The target was a DUF722 domain-containing protein.

Target sequence: MYELSNRDLDGIDIELGRYRTIANKIYLRRQELIHNKKHGNETYIRSQGKKVSSPTEDTIIRIEEDLTLRYLEGFKLIVDTLMENLIDTDLVIFKMRFLEAGVTWEDVAEKLSKSTRYINSRRKVIAKRFIELKGY

Starting nanobody, numbered sequentially along the chain: QVQLQESGGGLVQPGGSLRLSCAASGFTIRLSQMSWVRQAPGEGREWVSSIIGIAGDTYYADSVKGRFTIARDNVKNTLYLLMDSLKSDDTAVYYCAKRVFDSETLDFRDYWGQGTQVTVSS

Structure prediction before any mutation:
């Protein structure tokens, strides 16, 4: 577990990169559940179906039971906790790399006037903290 | 509700030792960045030490390295600061702090306890 390969680090970068859009994905999923929308087959005309529902209770149940929403919210909680568990200098690195679109590790090194070796060592610390929180 | 309660301060002679405690409730210290910060009279707050992450990585200010030890008891949910070789410059109110992300404001802030007084004098 401890020695992270470059392939491991690249996978973690992809995963953490999802954070930038996570709040919007949560919002959109909740809207789908409120409006009873489904991915995929929309060729049926739903207005032809006779569905009598308990609107507020059915909506609450759909939101509470939705596995996709649980996953999205769980991921957001893990990354929020990760940011709370970074020293200030690593938090700056994290924000530049993952909260701004299109910023590379090389860009972070340049902006902070740090060597790529220094930034890569901090990248590994951030990744390790993330893995520890996922396993908890 | 995050609550932090420091204790263990007191009056001690130079060269002496103290152990500070911080009882935490409302969160799990093992999942948090926990810190000790001190404030001497008329001065700003000075970071002393932190313990971070599930593995418990420790960090110290240069002024206390080799003399202070940060530790935690995850079962009792309690943070400690073991202070050895105390000097008059260590006289301060010592605070236990937790880093918090506020999802409404998207900002970070620290929650502080009420502090415990440490006085080093002959």
């Amino acid at each position: 577990m401890y020695e992270l390969s470059n392939r491991d680090l690249d996978g973690i970068d992809i995963e953490l990169g999802r954070y930038r859009t996570i709040a919007n994905k949560i919002y959109l999923r909740r809207q789908e559940l409120i409006h009873n929308k489904k991915h995929g087959n929309e060729t049926y005309i739903r207005s032809q179906g006779k569905k009598v529902s308990s609107p507020t209770e059915d909506t609450i149940i759909r939101i509470e039971e939705d596995l996709t929403l649980r996953y999205l919210e769980g991921f957001k909680l893990i990354v929020d906790t990760l940011m709370e568990n970074l020293i200030d200098t690593d938090l700056v690195i994290f924000k530049m790399r993952f909260l701004e679109a299109g910023v590379t590790w090389e860009d972070v090194a340049e902006k902070l006037s740090k060597s790529t070796r220094y930034i890569n060592s901090r990248r590994k610390v951030i990744a390790k903290r993330f893995i520890e929180l996922k396993g908890y | 509700q995050v609550q932090l309660q420091e204790s263990g301060g007191g009056l001690v002679q130079p060269g002496g030792s103290l152990r500070l405690s911080c009882a935490a409730s409302g969160f799990t210290i093992r999942l948090s960045q926990m810190s000790w910060v001190r404030q001497a009279p008329g001065e700003g707050r000075e970071w002393v030490s932190s313990i971070i992450g599930i593995a418990g990585d420790t960090y110290y200010a240069d002024s206390v390295k080799g003399r202070f030890t940060i530790a935690r008891d995850n079962v009792k949910n309690t943070l400690y600061l073991l202070m050895d070789s105390l000097k008059s410059d260590d006289t301060a109110v010592y605070y236990c702090a937790k880093r918090v992300f506020d999802s409404e404001t998207l900002d970070f802030r620290d929650y502080w306890g009420q502090g415990t007084q440490v006085t080093v004098s002959s």

All structures and effects on binding described here were computed from models of the complex, not measured.

## Trial 1: R99N/S103G

Two changes were made in the binder's CDR3 loop. Arg99 lay against target Glu84 and formed a salt bridge with target Asp88, while Ser103 only grazed target Lys76. Predicted binding was greatly reduced, and the starting design remained the baseline. The variant could not be placed reliably on the target. Neutral asparagine cannot form a salt bridge and glycine makes a loop more flexible, so either change may have contributed.

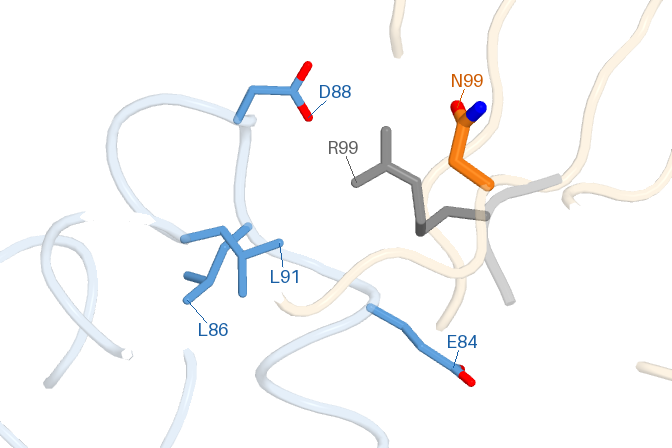
R99N laid onto the baseline's pose, with the old side chain gray, the new one orange, and target Glu84, Leu86, Asp88 and Leu91 blue. In every panel, a dashed line is a polar contact in that particular model; the text follows the consensus of the predictions, so the two can differ.

## Trial 2: I52R/F101L

Ile52 in CDR2 rested on target Asn85 and Arg129. Phe101 in CDR3 covered target Asp80, Met83 and Glu84, with a backbone hydrogen bond to the last. With both replaced, the modelled interaction became much weaker, and no dependable complex emerged. Repulsion between the new arginine and target Arg129 was a plausible cause, although the two changes were not separated.

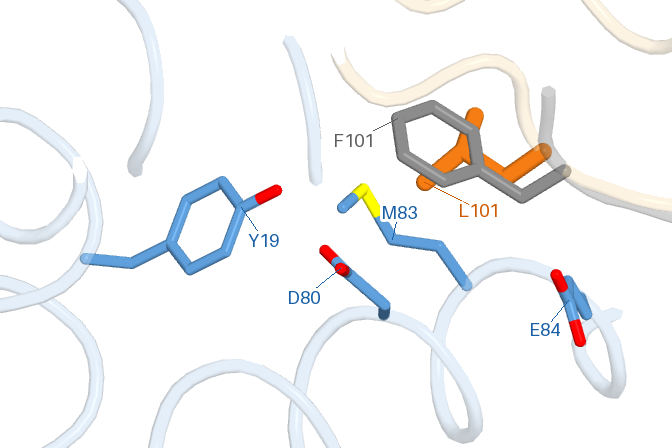
F101L beside target Tyr19, Asp80, Met83 and Glu84.

## Trial 3: S32T/V100I

Ser32 in CDR1 and Val100 in CDR3 made only marginal contact with target Asn85 and Glu84, respectively. Adding a carbon to each side chain reduced predicted binding and left the binder's position uncertain. Such faint contacts did not explain the loss.

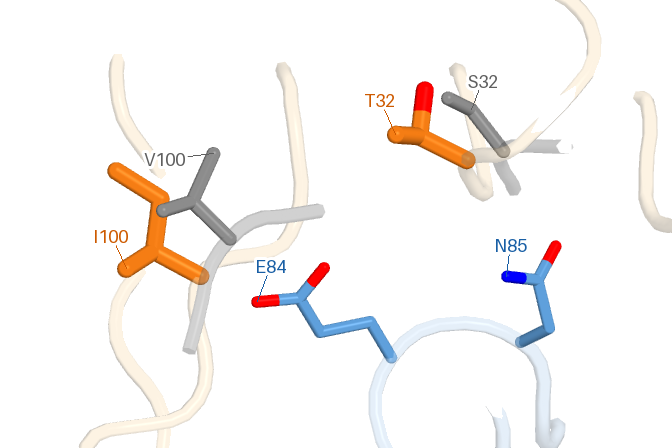
S32T/V100I near target Glu84 and Asn85.

## Trial 4: D57E

Asp57 in CDR2 formed a salt bridge with target Arg129. The glutamate variant was predicted to bind more weakly, with no well-defined orientation. Because glutamate carries the same charge one methylene farther out, the result suggested that reach mattered here as well as charge.

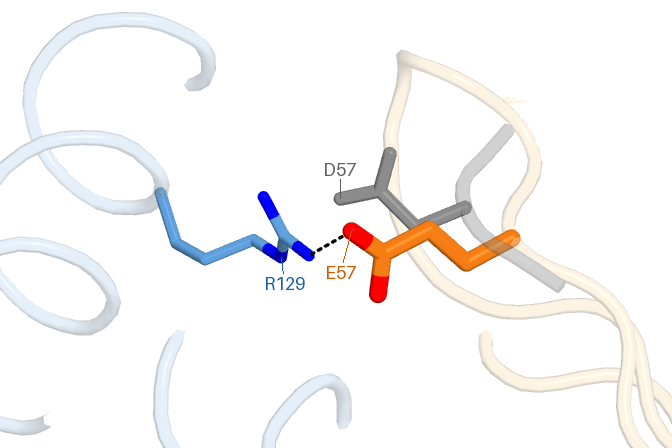
D57E with target Arg129.

## Trial 5: T28N

Thr28 in CDR1, which just brushed target Tyr136, became asparagine. The modelled interaction weakened, and the complex was too uncertain to inspect. The original contact offered little explanation, though losing threonine's branch near the backbone might have altered the loop's shape.

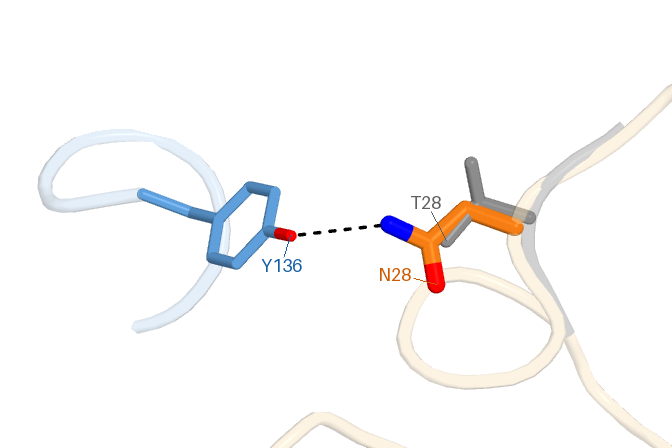
T28N next to target Tyr136.

## Trial 6: A55R

Ala55 in CDR2 scarcely reached target Glu132. Substituting arginine sharply reduced predicted binding and gave no reliable placement. An acidic neighbour was therefore no guarantee that a positive charge would help. The long side chain may have lacked room, or been repelled by target Arg129.

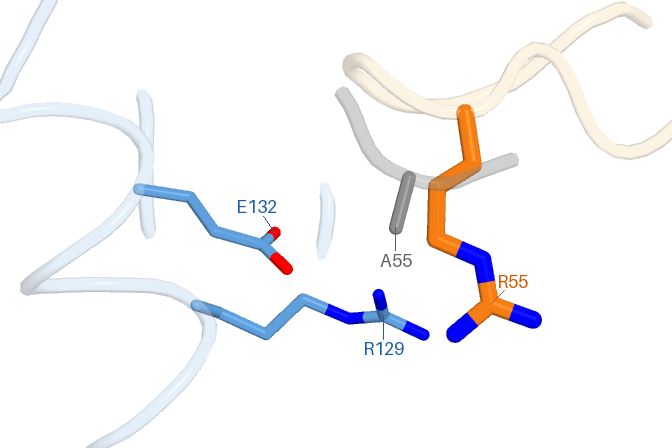
A55R with target Arg129 and Glu132.

## Trial 7: A55S

The same binder alanine, at the edge of target Glu132, was changed to serine. This variant was predicted to bind far more weakly than the baseline, again without a trustworthy arrangement. Serine adds only a hydroxyl group, so charge could not account for both results at this position. A tight fit or a loop conformation favoring alanine could.

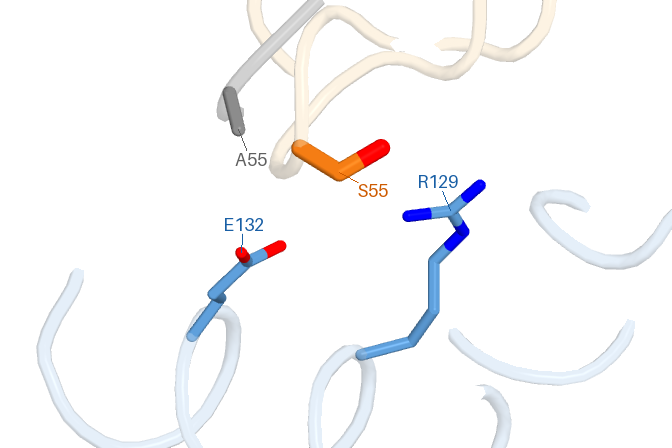
A55S superimposed on the baseline's pose, with target Arg129 and Glu132.

## Trial 8: S32F/F108R

Binder Ser32 lightly touched target Asn85, and Phe108 in CDR3 sat against target Met83, Glu84 and Leu91. The double change made the modelled interaction much weaker, and no new contacts could be assigned. A bulky ring may have crowded CDR1, or arginine may have suited the surroundings of position 108 poorly. The trial could not distinguish these possibilities.

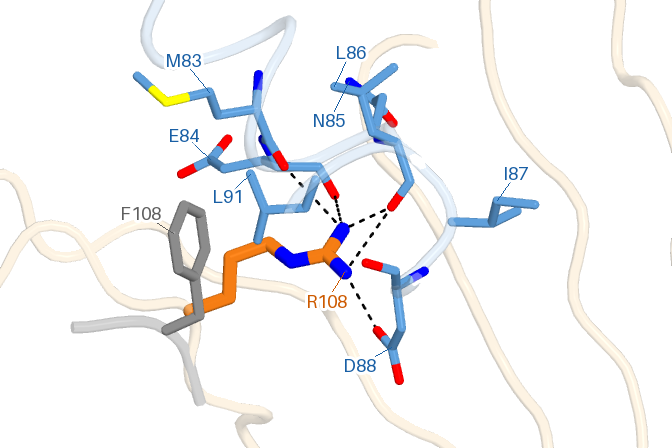
F108R with target Met83, Glu84, Asn85, Leu86, Ile87, Asp88 and Leu91.

## Trial 9: Q33R

Gln33 in CDR1 hydrogen-bonded to the target's backbone at Glu84 and Leu86. With arginine in its place, predicted binding was reduced and the binding mode became unclear. Arginine can also donate hydrogen bonds, but backbone partners have little freedom to move, and its longer side chain probably matched them less well.

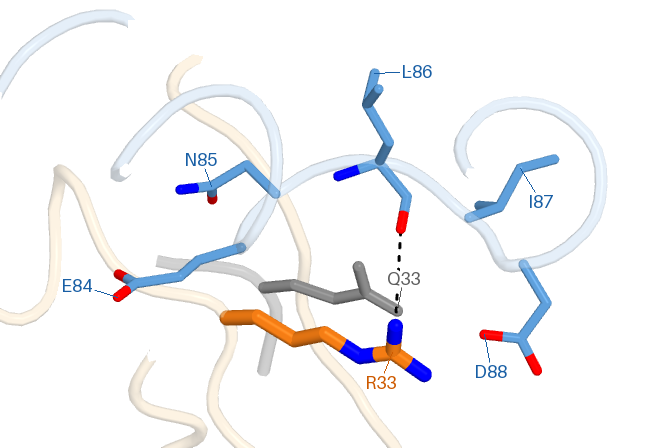
Q33R beside target Glu84, Asn85, Leu86, Ile87 and Asp88.

## Trial 10: I54V/A55S

Ile54 in CDR2 nestled against target Glu132, Leu133 and Tyr136, while its neighbour Ala55 only skimmed Glu132. Predicted binding fell steeply when both were changed, and no convincing complex was obtained. The shorter valine might have loosened the packing, but A55S had already caused a large loss alone, so the effect of I54V remained unknown.

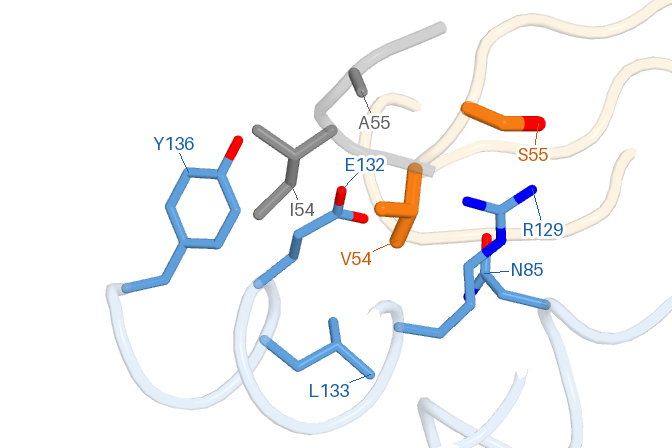
I54V/A55S with target Asn85, Arg129, Glu132, Leu133 and Tyr136.

## Trial 11: Q33I

Isoleucine replaced binder Gln33, the hydrogen-bond partner of the target backbone at Glu84 and Leu86. The variant was predicted to bind much more weakly and had no settled position on the target. A hydrocarbon side chain cannot make those bonds. Together with Q33R, this pointed to a need for a polar group at about glutamine's length.

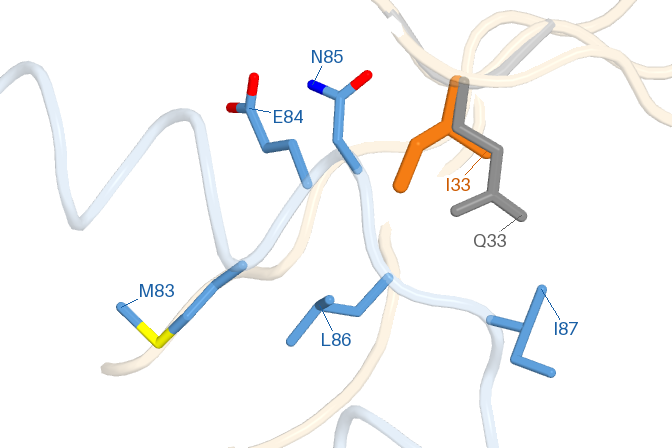
Q33I laid onto the baseline's pose, with target Met83, Glu84, Asn85, Leu86 and Ile87.

## Trial 12: Y59E

Tyr59 in CDR2 leaned on target Ile87 and hydrogen-bonded to target Arg129. Glutamate here greatly weakened the modelled interaction, leaving the geometry unresolved. Although its charge could attract arginine, it probably replaced neither the ring's broad packing surface nor the reach of its hydroxyl.

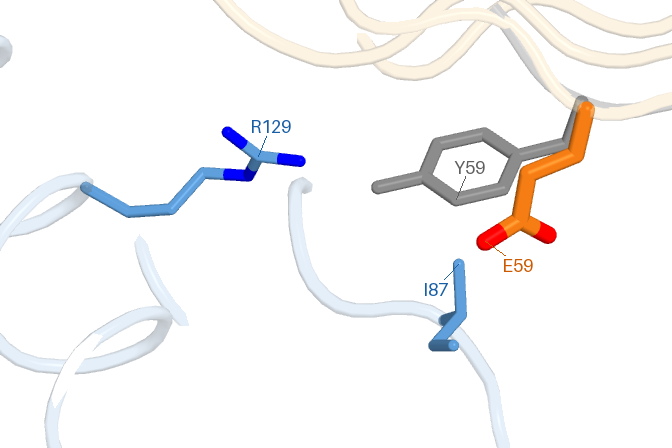
Y59E overlaid on the baseline's pose, with target Ile87 and Arg129.

## Trial 13: V100S

Binder Val100, in glancing contact with target Glu84, became serine. Predicted binding improved, and this variant became the baseline. Ser100 touched that glutamate just as lightly, so no new contact explained the gain. A small polar side chain may simply have been easier to accommodate beside a carboxylate than a branched hydrophobic one.

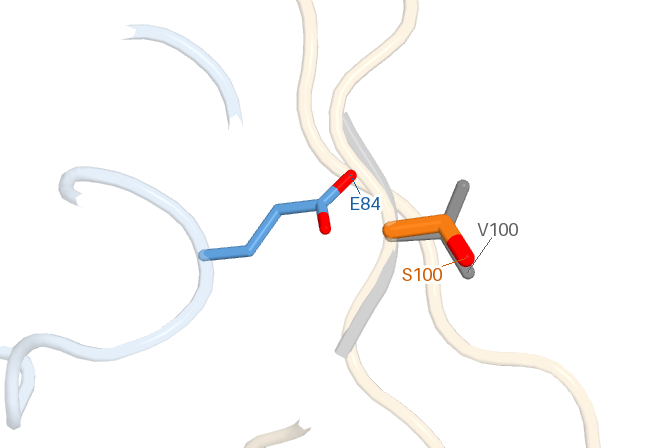
V100S next to target Glu84.

## Trial 14: F108D

In the new baseline, binder Phe108 lay against target Met83, Leu91 and Lys95. Changing it to aspartate strengthened the modelled interaction, and V100S/F108D was carried forward.

Asp108 kept contact with target Leu91 and formed a salt bridge with Lys95, although it also sat close to the like charge of target Asp88. Elsewhere, binder Leu106 gained a backbone hydrogen bond to target Lys95 and packing against target Leu99, while binder Phe101 lost contact with target Asp80. The new ion pair and the engagement of Leu106 probably outweighed these costs.

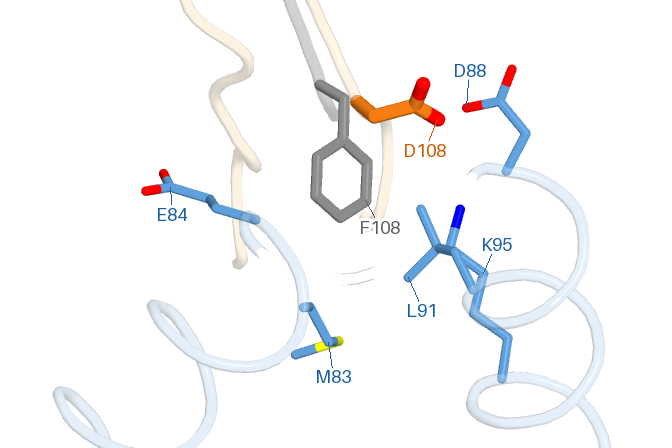
F108D among target Met83, Glu84, Asp88, Leu91 and Lys95.

## Trial 15: L31F/R99H

Leu31 in CDR1 made a backbone hydrogen bond to target Asn85 and rested on target Tyr136. Binder Arg99 lay along target Glu84 and paired with Asp88. Replacing both greatly reduced predicted binding, so the baseline was kept.

Phe31 preserved the leucine's contacts. His99 still met target Glu84 and hydrogen-bonded to its backbone, but the salt bridge to Asp88 was gone, as was the contact between binder Asp108 and target Leu91. Histidine is shorter than arginine and mostly neutral, making the missing bridge a likely cause. This agreed with trial 1, though neither trial changed Arg99 alone.

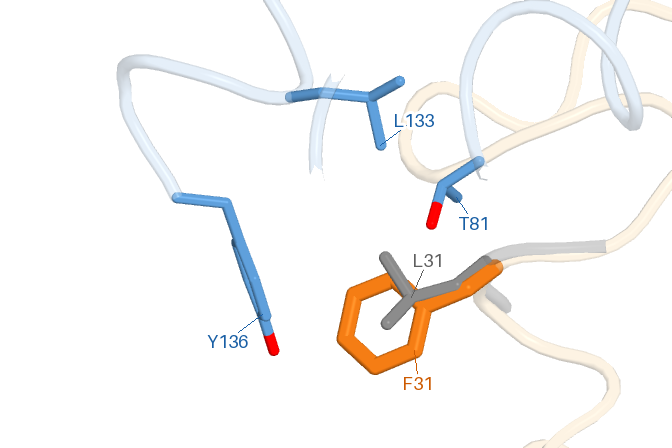
L31F with target Thr81, Leu133 and Tyr136.

## Trial 16: F101L/D108I

Binder Phe101 contacted target Met83 and Glu84 and made a backbone hydrogen bond to the latter. Binder Asp108 touched target Leu91 and bridged to Lys95, close to the negative charge of Asp88. The double variant was predicted to bind far more tightly and became the baseline, retaining Ser100.

Leu101 kept the phenylalanine's contacts and also reached target Leu91, whereas Ile108 made no consistent contact. Binder Ser100 now hydrogen-bonded to target Glu84, and binder Leu106 settled against target Met83. Binder Ser103 exchanged its hydrogen bond to target Lys76 for a backbone one. Leucine may have fitted the hydrophobic patch better, and removing the aspartate may have relieved repulsion, but neither change could be credited alone. F101L had also appeared in trial 2, with a different partner and background, showing why a poor result for a pair need not rule out both members.

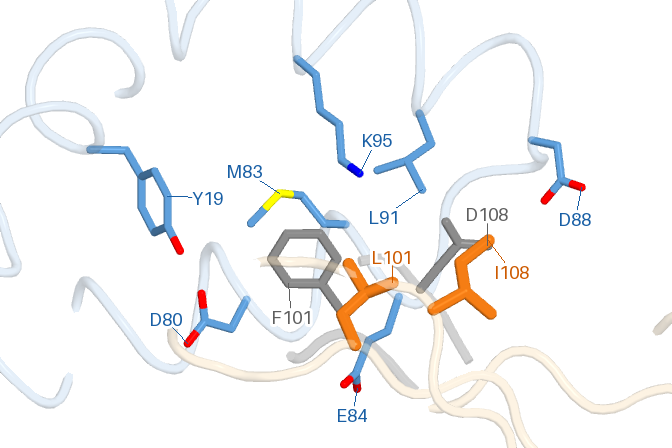
F101L/D108I with target Tyr19, Asp80, Met83, Glu84, Asp88, Leu91 and Lys95.

## Trial 17: L101W

Binder Leu101 packed against target Met83, Glu84 and Leu91, with its backbone bonded to Glu84. Tryptophan weakened the modelled interaction and was not retained.

Trp101 kept the backbone bond, added hydrogen bonds to target Tyr19 and Asp80, and spread across Asp80, Met83, Glu84, Lys95 and Leu99. Target Leu91 was now contacted by binder Ile108 instead. However, binder Ser100 lost its bond to target Glu84, binder Ile52 lost its packing on target Arg129, and binder Ser103 reverted to its earlier type of bond with target Lys76. The large ring apparently gained its contacts at the expense of the surrounding fit.

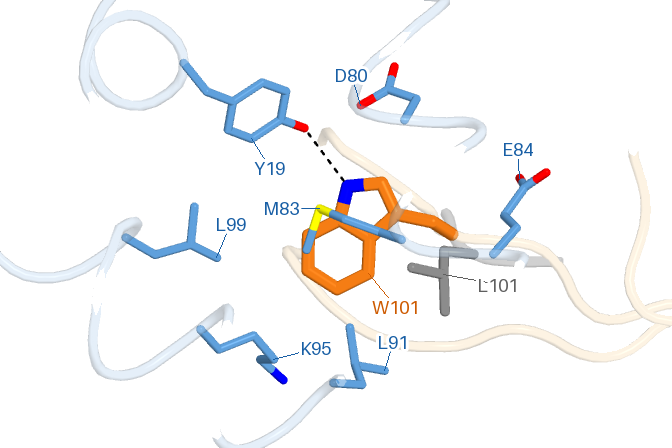
L101W with target Tyr19, Asp80, Met83, Glu84, Leu91, Lys95 and Leu99.

## Trial 18: L101I

Binder Leu101, seated on target Met83, Glu84 and Leu91, was exchanged for its isomer isoleucine. Predicted binding was essentially unchanged, and the baseline kept leucine. Ile101 reproduced the packing and the backbone hydrogen bond, while binder Ile108 gained contact with target Leu91. The site seemed to accept either branching pattern in an aliphatic side chain of this size.

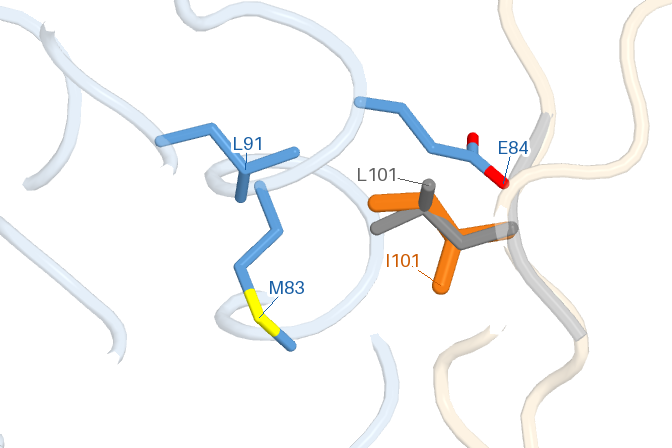
L101I beside target Met83, Glu84 and Leu91.

## The final design and the target's preferences

The best design was that of trial 16. It differed from the starting nanobody by V100S/F101L/F108I and was predicted to bind far more tightly, through a confidently modelled interface.

Final sequence: QVQLQESGGGLVQPGGSLRLSCAASGFTIRLSQMSWVRQAPGEGREWVSSIIGIAGDTYYADSVKGRFTIARDNVKNTLYLLMDSLKSDDTAVYYCAKRSLDSETLDIRDYWGQGTQVTVSS

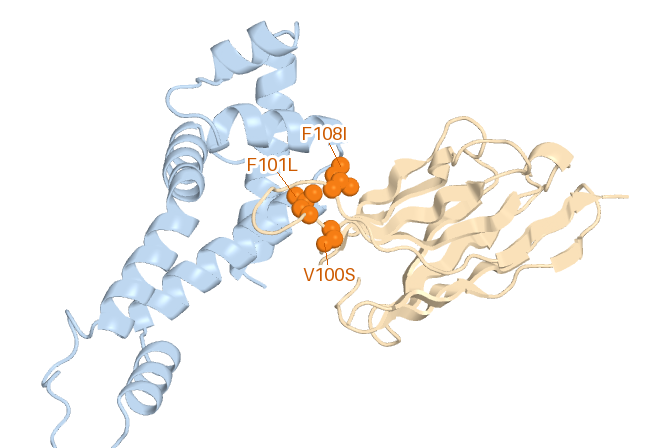
The final complex, with the target pale blue, the binder pale orange and the side chains changed by V100S/F101L/F108I as orange spheres.

The predictions favored a binder that gripped the target from Met83 to Asp88, with support from the region spanning Arg129 to Tyr136. In CDR1 and CDR2, they favored keeping Gln33 for bonds to the target backbone, a small alanine at 55, the short acidic Asp57 opposite target Arg129, and aromatic Tyr59 against target Ile87. Binder Leu31, Ile52 and Ile54 supplied packing, although none was changed alone, and the backbones of Leu31 and Gly53 held target Asn85.

In CDR3, the favored design paired the basic Lys98 and Arg99 with target Glu84 and Asp88. It placed a small polar serine at 100 and a medium aliphatic residue at 101, where leucine and isoleucine served about equally against target Met83 and Leu91. Binder Ser103 and Leu106 extended the interface to target Lys76, Lys95 and Leu99. Position 108 needed neither an aromatic ring nor a steady contact of its own.

The predictions argued against enlarging binder Ala55, lengthening Asp57, giving up the hydrogen bonds of Gln33 or the ring of Tyr59, and putting tryptophan at 101. Less certainly, because the evidence came from paired changes, they disfavored removing Arg99, enlarging Ser32 and introducing arginine at 52 or 108. Overall, they favored side chains that let their neighbours fit well over those that simply touched more of the target.